Side-chain replacements in an antibody Fv directed at a bacterial OmpA family protein

The site on this bacterial OmpA family protein posed a mixed chemical problem. Its strands and helices placed acidic and basic side chains beside aliphatic ones and exposed backbone groups, so a binder had to cover nonpolar surface while supplying partners for the polar groups it removed from water.

Target sequence: MRIEGHTDSTGPEAYNLALSERRAQAVADYIVGQTRLTAADVEIIPMGESTPVASNDTAAGRAENRRVTIFAEGEVK

Starting Fv: VH: EVQLVESGGGLVQPGGSLRLSCAASGFTFSSSSMVWVRQAPGKGLEWVAFINGRGDVIYYADTMKGRFTISRDNSKNTLYLQMNSLRAEDTAVYYCTRIIYGLGGFLVWGQGTLVTVSS VL: DIQMTQSPSSLSASVGDRVTITCSASSSVDYLYWYQQKPGKSPKPWIYRASNLESGVPSRFSGSGSGTDFTLTISSLQPEDFATYYCQHKLGYIYTFGQGTKVEIK

The two are predicted to dock like this:
Amino acid sequence: MRIEGHTDSTGPEAYNLALSERRAQAVADYIVGQTRLTAADVEIIPMGESTPVASNDTAAGRAENRRVTIFAEGEVK
Amino acid sequence: EVQLVESGGGLVQPGGSLRLSCAASGFTFSSSSMVWVRQAPGKGLEWVAFINGRGDVIYYADTMKGRFTISRDNSKNTLYLQMNSLRAEDTAVYYCTRIIYGLGGFLVWGQGTLVTVSS
Amino acid sequence: DIQMTQSPSSLSASVGDRVTITCSASSSVDYLYWYQQKPGKSPKPWIYRASNLESGVPSRFSGSGSGTDFTLTISSLQPEDFATYYCQHKLGYIYTFGQGTKVEIK
Repeated sequence: MRIEGHTDSTGPEAYNLALSERRAQAVADYIVGQTRLTAADVEIIPMGESTPVASNDTAAGRAENRRVTIFAEGEVK
Repeated sequence: EVQLVESGGGLVQPGGSLRLSCAASGFTFSSSSMVWVRQAPGKGLEWVAFINGRGDVIYYADTMKGRFTISRDNSKNTLYLQMNSLRAEDTAVYYCTRIIYGLGGFLVWGQGTLVTVSS
Repeated sequence: DIQMTQSPSSLSASVGDRVTITCSASSSVDYLYWYQQKPGKSPKPWIYRASNLESGVPSRFSGSGSGTDFTLTISSLQPEDFATYYCQHKLGYIYTFGQGTKVEIK
């Protein structure tokens, strides 16, 4: 399982990298606690602000960018 | 049983090149982030490089930039470190490590391979 | 970039002594990890998330702290505990280690 953390562009890049990591880690901890997955079954990729999905110029766009994306094992095109 | 076995270390002259390998078994290599860490004789631990499971996220310590290349072959369950323009200060035991993310990035270590850079 | 400073760099103690090692970060860290390394061996996972013992670690070991200041304590030192102990922090993709604390049996 791969878990990506993301932020909007508000604030310094280093802060946003750390924030995206904390978000992804919290999701990973929850999933490990609620499933048969072990700690070793999870990969965390903090993306910071680097991959927006919406405009950072609007409050709505920034809200969409503040996200955690989960890729299950065996997820394929 | 999880195993990480480094190889490819040896004696090399300054300015030379060396390729380290890490054979992995007992876990799903292609979905595991990996790190190289080195330890100079009698010294502490120093992070060298990071690569994620897919191999599309790569980072290096500032002191290794431009000289070292981390890569992986997921079909062979093997992690690599290509070291170029070697210097005496690169003399160290190089450890292959696996990241355990469900515990916030805890490292599991191989046995290490010694690289000696000396004329 | 976060710097990790361990104290002391080395110590000698007798079997049965209480030993405390500190790790101080230059700025607040979310999680801290400890590794034990014996001479000629690779580091072993020892304590994760500041206070959780890895499987097989004796209960005489404990970890504590948050923010910038962390400790590893051995309540009653045993001969097999002589080793170098490293603290470690991870931020994004950057791994930072303390310089190590060598524990010697007197």

All structures and effects on binding came from a model that predicts complexes and assesses their interfaces, and none was measured. Binder residues are marked VH or VL and numbered sequentially along each chain, not by an antibody scheme.

Round 1. The VH Asn52Ser mutant, altered in CDR-H2, was predicted to bind the target more avidly than the starting design. Both side chains made only glancing contact with target Arg2, Glu43 and Ile45, so the contacts did not explain the gain. The smaller serine may have fitted more easily against these strand residues. The variant became the running best.

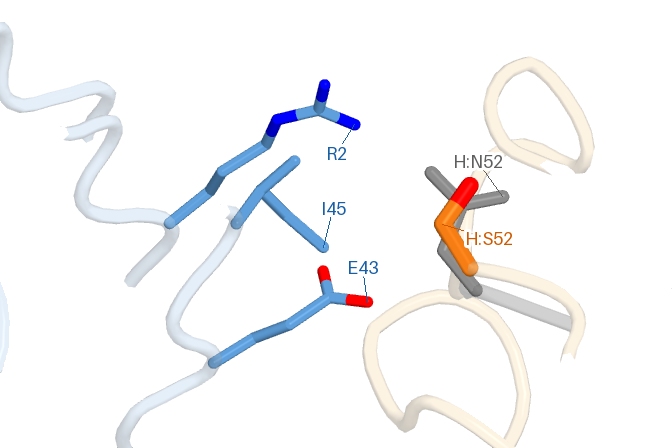
VH Asn52Ser beside target Arg2, Glu43 and Ile45, with the old side chain gray, the new one orange and target residues blue. In every panel, a dashed line is a polar contact in that particular model; the description keeps to bonds found in a majority of the models.

Round 2. VH Met34Leu with VH Ser52Asn was classified by the model as strongly affinity-reducing. Neither residue at VH position 34, in CDR-H1, held a steady target contact, and the restored asparagine grazed the same residues as serine. Reversing round 1 probably contributed, although an indirect effect of the leucine could not be excluded. Neither replacement was kept.

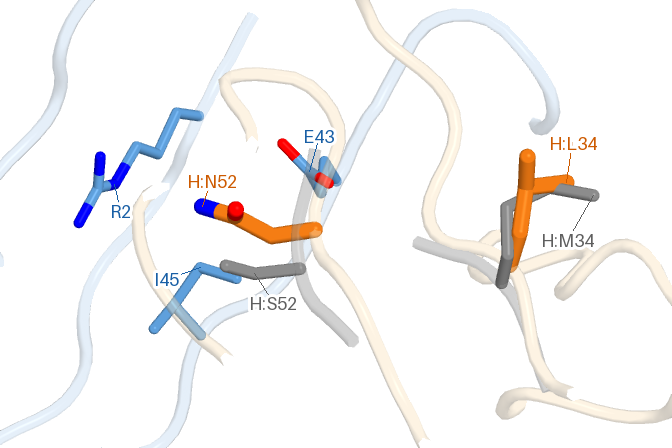
VH Ser52Asn and VH Met34Leu, with target Arg2, Glu43 and Ile45.

Round 3. The complex with the VH Arg54Lys variant was predicted to be about as tight as that with the running best. The CDR-H2 arginine lay against target Arg2, bringing two positive charges together, whereas lysine scarcely reached it. Reduced repulsion may have offset reduced packing. Arginine was retained.

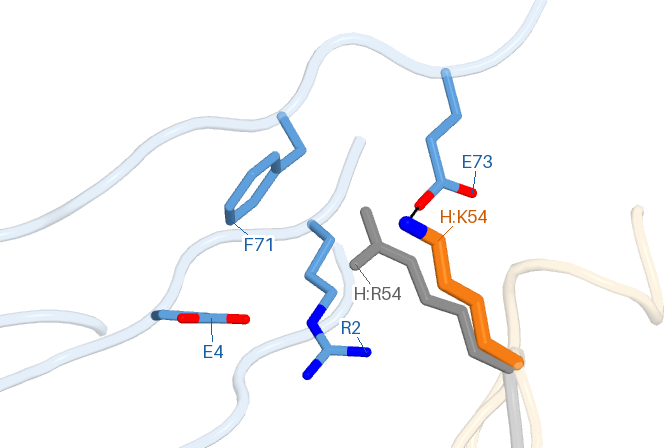
VH Arg54Lys, with target Arg2, Glu4, Phe71 and Glu73.

Round 4. The VH Ser33Met and VH Tyr101Ile replacements together greatly reduced predicted affinity. The CDR-H1 serine had hydrogen-bonded to target Glu43 through both backbone and side chain. The CDR-H3 tyrosine had lain along target Val42, Glu43 and Ile44, with hydrogen bonds to Gln25 and the Ile44 backbone. The variant could not be placed reliably on the target, so its contacts were unknown, and neither replacement could be singled out. Both were discarded.

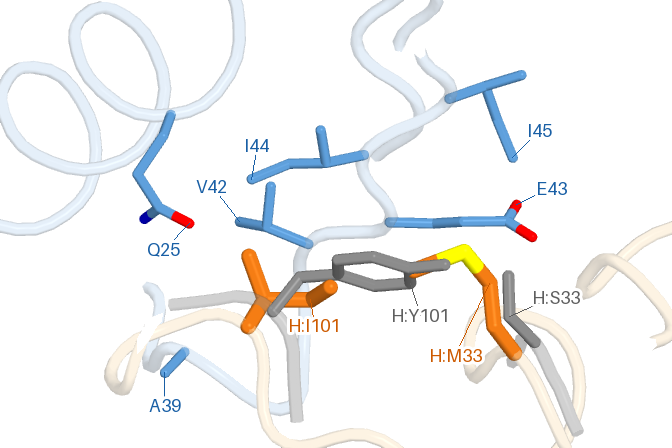
VH Tyr101Ile and VH Ser33Met, with target Gln25, Ala39 and Val42 through Ile45.

Round 5. The mutant carrying VH Tyr101Met and VL Leu91Ala was expected to bind more avidly than the running best. Methionine still rested on target Glu43 and Ile44 but gave up the Val42 contact and both hydrogen bonds, while the backbone of VH Gly102 took over the bond to target Gln25. In CDR-L3, alanine lost the leucine's contact with target Ala18 and only brushed Glu21. VL Asp30 also ceased to pack against target Arg22. A flexible methionine may have let CDR-H3 settle better, although this round did not separate the two replacements. Both were carried forward.

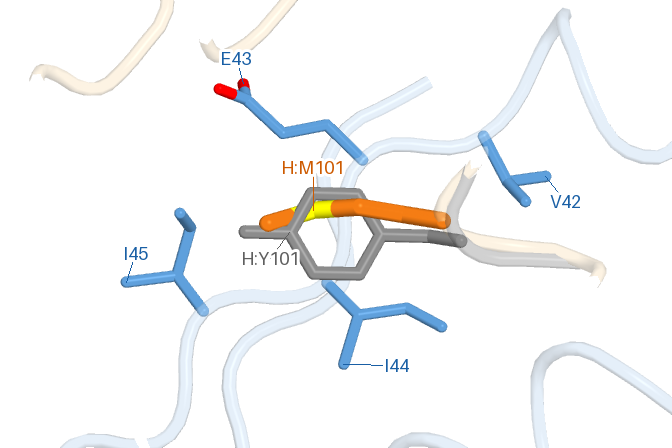
VH Tyr101Met, with target Val42, Glu43, Ile44 and Ile45.

Round 6. VH Asp56Gln with VH Ile100Met was computed to be strongly affinity-reducing. In the running best, the CDR-H2 aspartate formed a salt bridge with target Arg2, despite lying near Glu4, and the CDR-H3 isoleucine covered target Ala39 and Ala40. No dependable binding geometry emerged for the variant. Loss of the charge pair, a poorer fit on the two helical alanines, or both could have been responsible. The running best was unchanged.

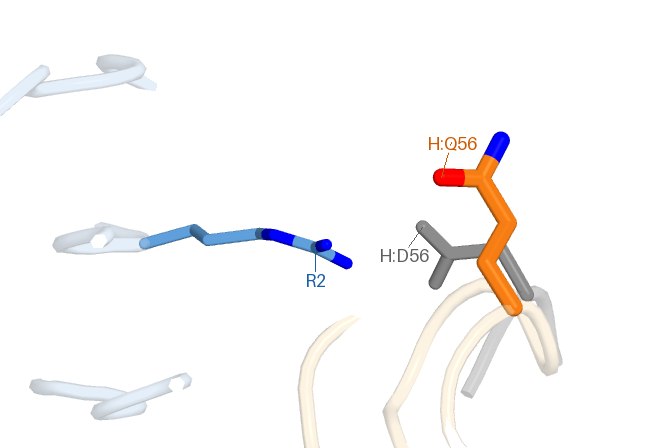
VH Asp56Gln near target Arg2, with the variant superimposed on the earlier design's pose.

Round 7. The complex with the VH Ser33Arg variant was modelled as much less tight than that with the running best. Arginine lay against target Glu43 and Ile45 and bonded to the Ile44 backbone, but lost both hydrogen bonds to Glu43 and formed no salt bridge in return. VH Arg98 also lost its bond to the target Ala40 backbone, and VH Ile100 left target Ala39 and Ala40, suggesting that the added bulk displaced CDR-H3. Serine was retained.

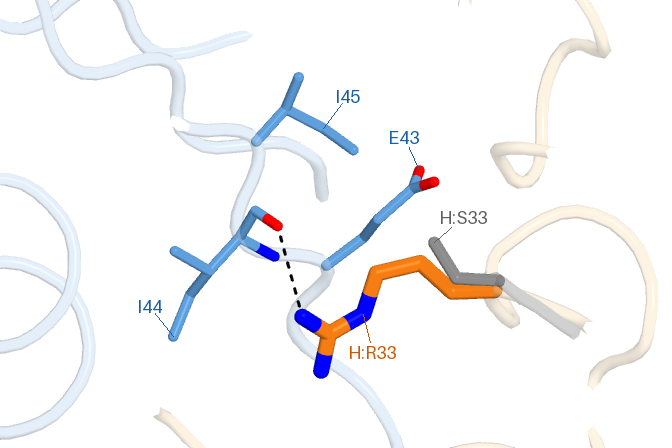
VH Ser33Arg, with target Glu43, Ile44 and Ile45.

Round 8. The VH Ser31Tyr and VH Arg54Asn replacements sharply lowered predicted affinity. In CDR-H1, a marginal serine contact with target Glu43 gave way to tyrosine packing against Glu73. Asparagine hydrogen-bonded to target Arg2 and removed the like-charge pairing, but forfeited the arginine's packing against Arg2 and Phe71. That packing may have mattered more than the repulsion, or the tyrosine may have been poorly accommodated. Neither was kept.

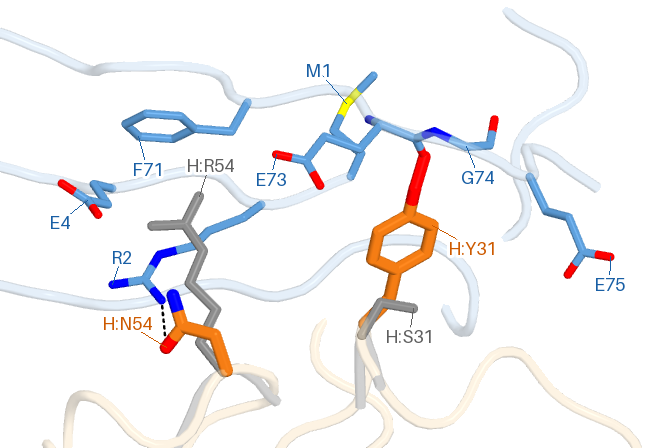
VH Ser31Tyr and VH Arg54Asn, with target residues including Arg2, Glu4, Phe71 and Glu73.

Round 9. The VL Tyr93Leu mutant was predicted to bind far less avidly than the running best. Leucine preserved the CDR-L3 contact with target Pro46 but lacked the hydrogen bond to its backbone. New packing of VH Val57 against target Ile45 and Met47 did not compensate, which suggested that the tyrosine's hydroxyl, and perhaps its ring, was important. Tyrosine stayed.

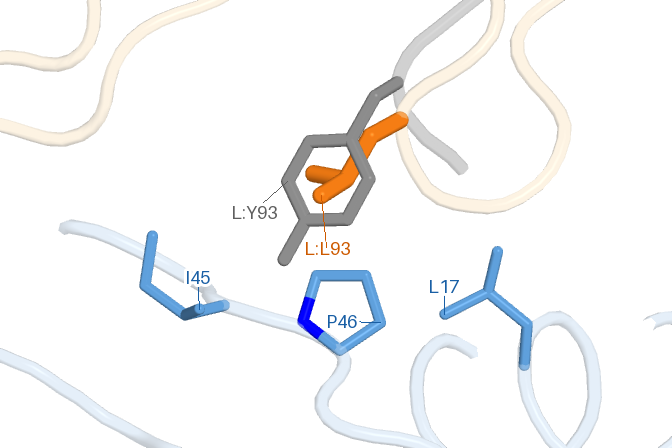
VL Tyr93Leu, with target Leu17, Ile45 and Pro46.

Round 10. VH Ser31Gly with VH Phe50Trp was classified in the prediction as strongly affinity-reducing. Glycine, like serine, hardly met target Glu43. In CDR-H2, tryptophan packed against target Ile45, which phenylalanine had only skimmed. VH Val57 also reached that isoleucine and the VH Met101 backbone bonded to target Gln25, while VH Arg54 lost target Phe71. These mostly added contacts did not explain the decline, though crowding by the indole or a looser CDR-H1 was possible. The pair was dropped.

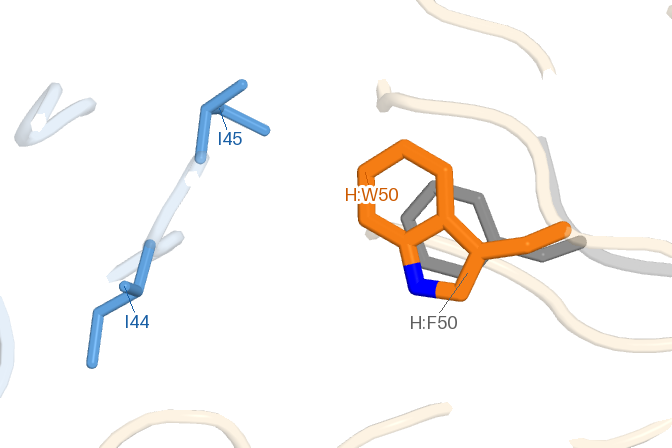
VH Phe50Trp, with target Ile44 and Ile45.

Round 11. The complex with the variant carrying VH Ser31Lys and VH Met101Tyr was predicted to be less tight than that with the running best. Lysine exchanged a faint contact with target Glu43 for a salt bridge with Glu73. Tyrosine recovered its original packing and hydrogen bonds, and VH Gly102 lost its bond to target Gln25. The result was consistent with a preference for methionine at VH position 101, although the lysine could also have carried a cost. Neither was adopted.

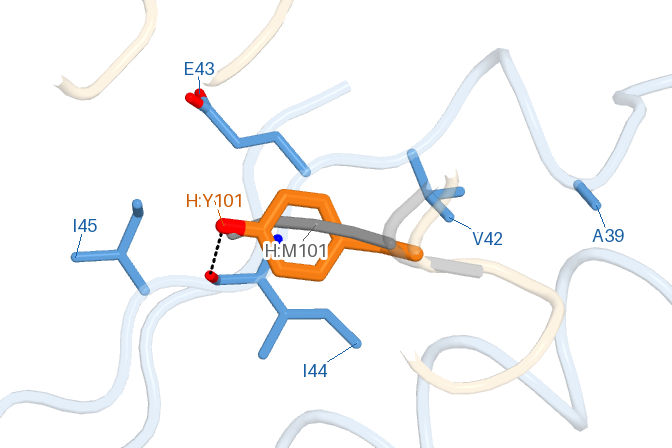
VH Met101Tyr, with target Ala39 and Val42 through Ile45.

Round 12. The VH Gly53Leu and VL Gly92Asp replacements greatly reduced computed affinity. These glycines, in CDR-H2 and CDR-L3, had made backbone hydrogen bonds to target Glu43 and Glu21, respectively. The model found no convincing placement for the variant. Side chains may have obstructed these close backbone approaches, and aspartate may have been repelled by target Glu21. Both glycines were retained.

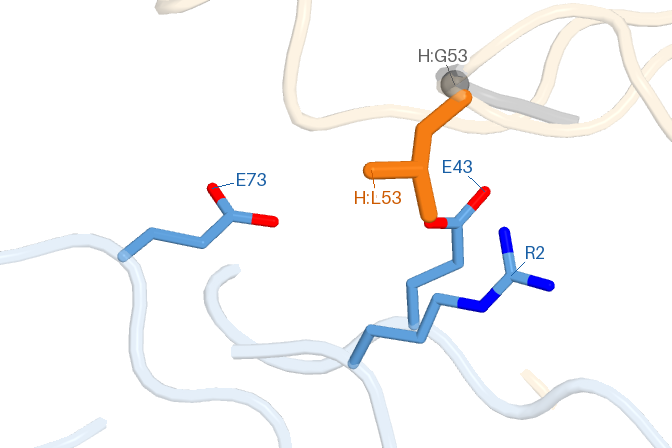
VH Gly53Leu with target Arg2, Glu43 and Glu73, the variant overlaid on the earlier design's pose.

Round 13. The VL Ala91Leu mutant was expected to bind about as well as the running best. Leucine regained its packing against target Ala18 in place of alanine's slight contact with Glu21, to no evident benefit. Because this reversed only one half of round 5, it pointed to VH Tyr101Met as the main source of that gain. Alanine remained.

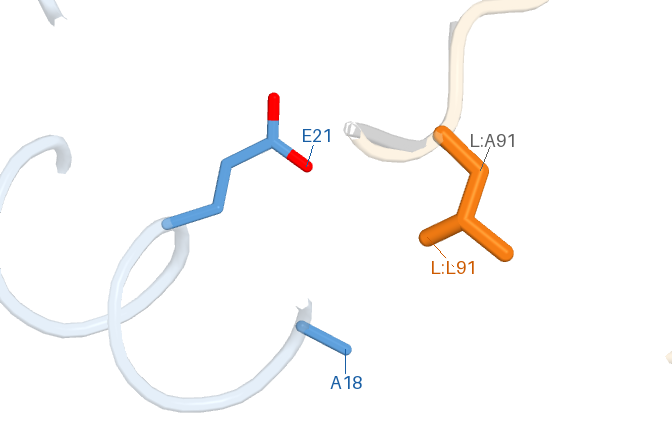
VL Ala91Leu, with target Ala18 and Glu21.

Round 14. VH Ser33Asp was classified by the model as strongly affinity-reducing. Aspartate pressed a negative charge against target Glu43 and lost both hydrogen bonds to it, while VH Arg54 lost contact with target Phe71. Together with round 7, this suggested that the position needed a small, neutral hydrogen-bond donor more than a charge of either sign. The replacement was rejected.

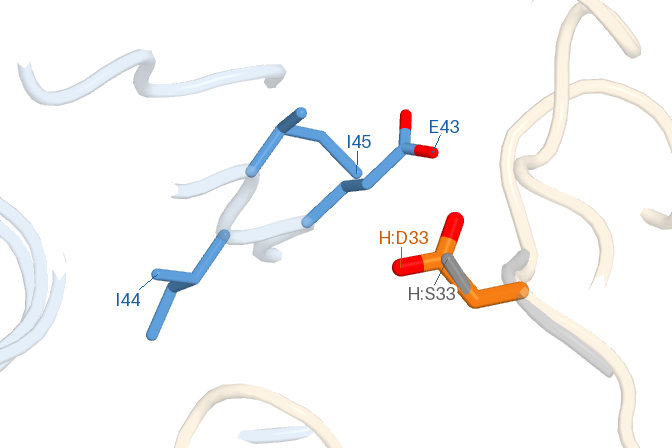
VH Ser33Asp, with target Glu43, Ile44 and Ile45.

Round 15. The complex with the VH Ser52Asn variant was predicted to be much less tight than that with the running best. Asparagine still grazed target Glu43 and Ile45 but no longer Arg2. VH Arg54 left target Phe71, and VH Asp56 no longer lay near target Glu4. The larger side chain may therefore have acted by shifting its CDR-H2 neighbours. Serine was kept, in agreement with round 1.

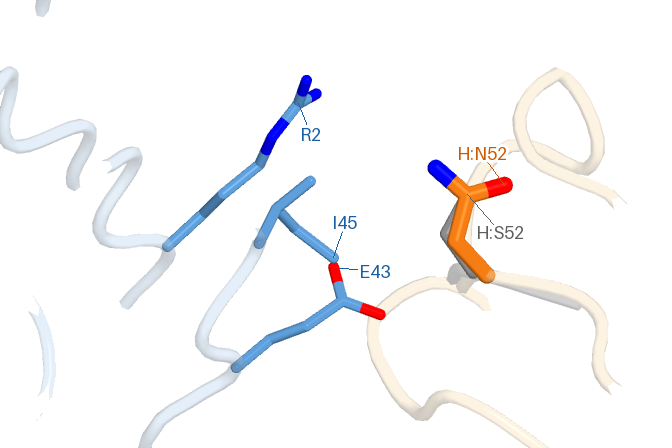
VH Ser52Asn, with target Arg2, Glu43 and Ile45.

Round 16. The VH Phe50Tyr and VL Arg49Lys replacements reduced predicted affinity. Tyrosine, like phenylalanine, only skirted target Ile45, adding a faint contact with Glu43. In CDR-L2, arginine had formed a salt bridge with target Asp29, whereas the shorter lysine held no stable contact. The lost bridge was the likelier cause, although it was not tested alone. Neither replacement was kept.

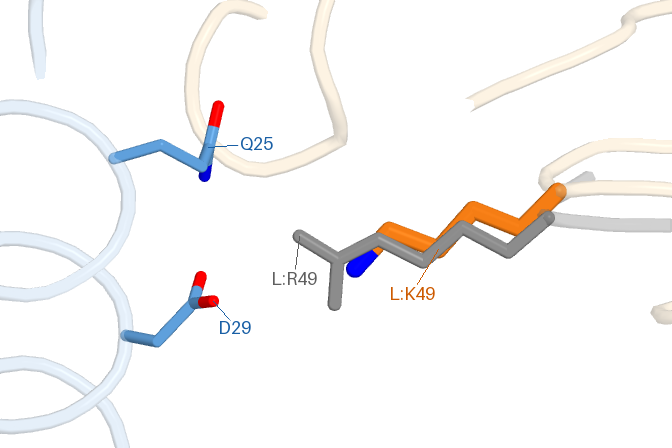
VL Arg49Lys, with target Gln25 and Asp29.

The best design overall was that of round 5, carrying VH Asn52Ser, VH Tyr101Met and VL Leu91Ala. It was predicted to bind far better than the starting Fv, and its interface was modelled with moderate confidence.

Final Fv: VH: EVQLVESGGGLVQPGGSLRLSCAASGFTFSSSSMVWVRQAPGKGLEWVAFISGRGDVIYYADTMKGRFTISRDNSKNTLYLQMNSLRAEDTAVYYCTRIIMGLGGFLVWGQGTLVTVSS VL: DIQMTQSPSSLSASVGDRVTITCSASSSVDYLYWYQQKPGKSPKPWIYRASNLESGVPSRFSGSGSGTDFTLTISSLQPEDFATYYCQHKAGYIYTFGQGTKVEIK

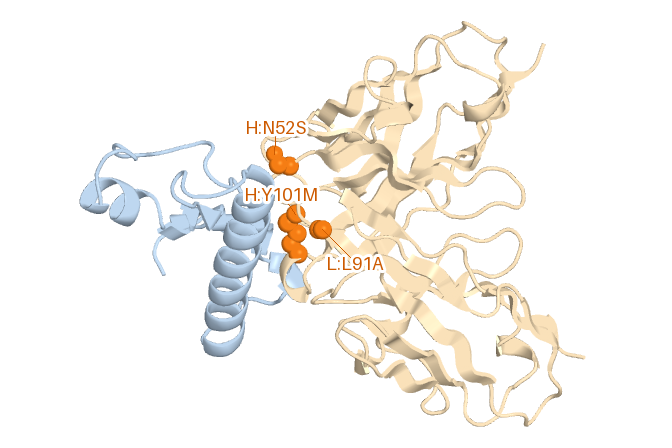
The final complex, with the target pale blue, the binder pale orange and side chains that differ from the start shown as orange spheres.

The predictions favored small residues facing the target strand around Glu43, particularly a neutral hydrogen-bond donor at VH position 33 and serine at VH position 52. They also favored flexible methionine at VH position 101 against target Glu43 and Ile44, and VL Tyr93 bonded to the target Pro46 backbone. Paired replacements gave less direct support for keeping VH Gly53, VL Gly92, VH Phe50 and VH Ile100, along with the salt bridges from VH Asp56 to target Arg2 and from VL Arg49 to target Asp29. VL position 91 accepted alanine or leucine, and VH position 54 accepted lysine in an earlier design. The predictions argued against bulk or charge at VH position 33, and against assuming that an added contact or salt bridge would strengthen binding.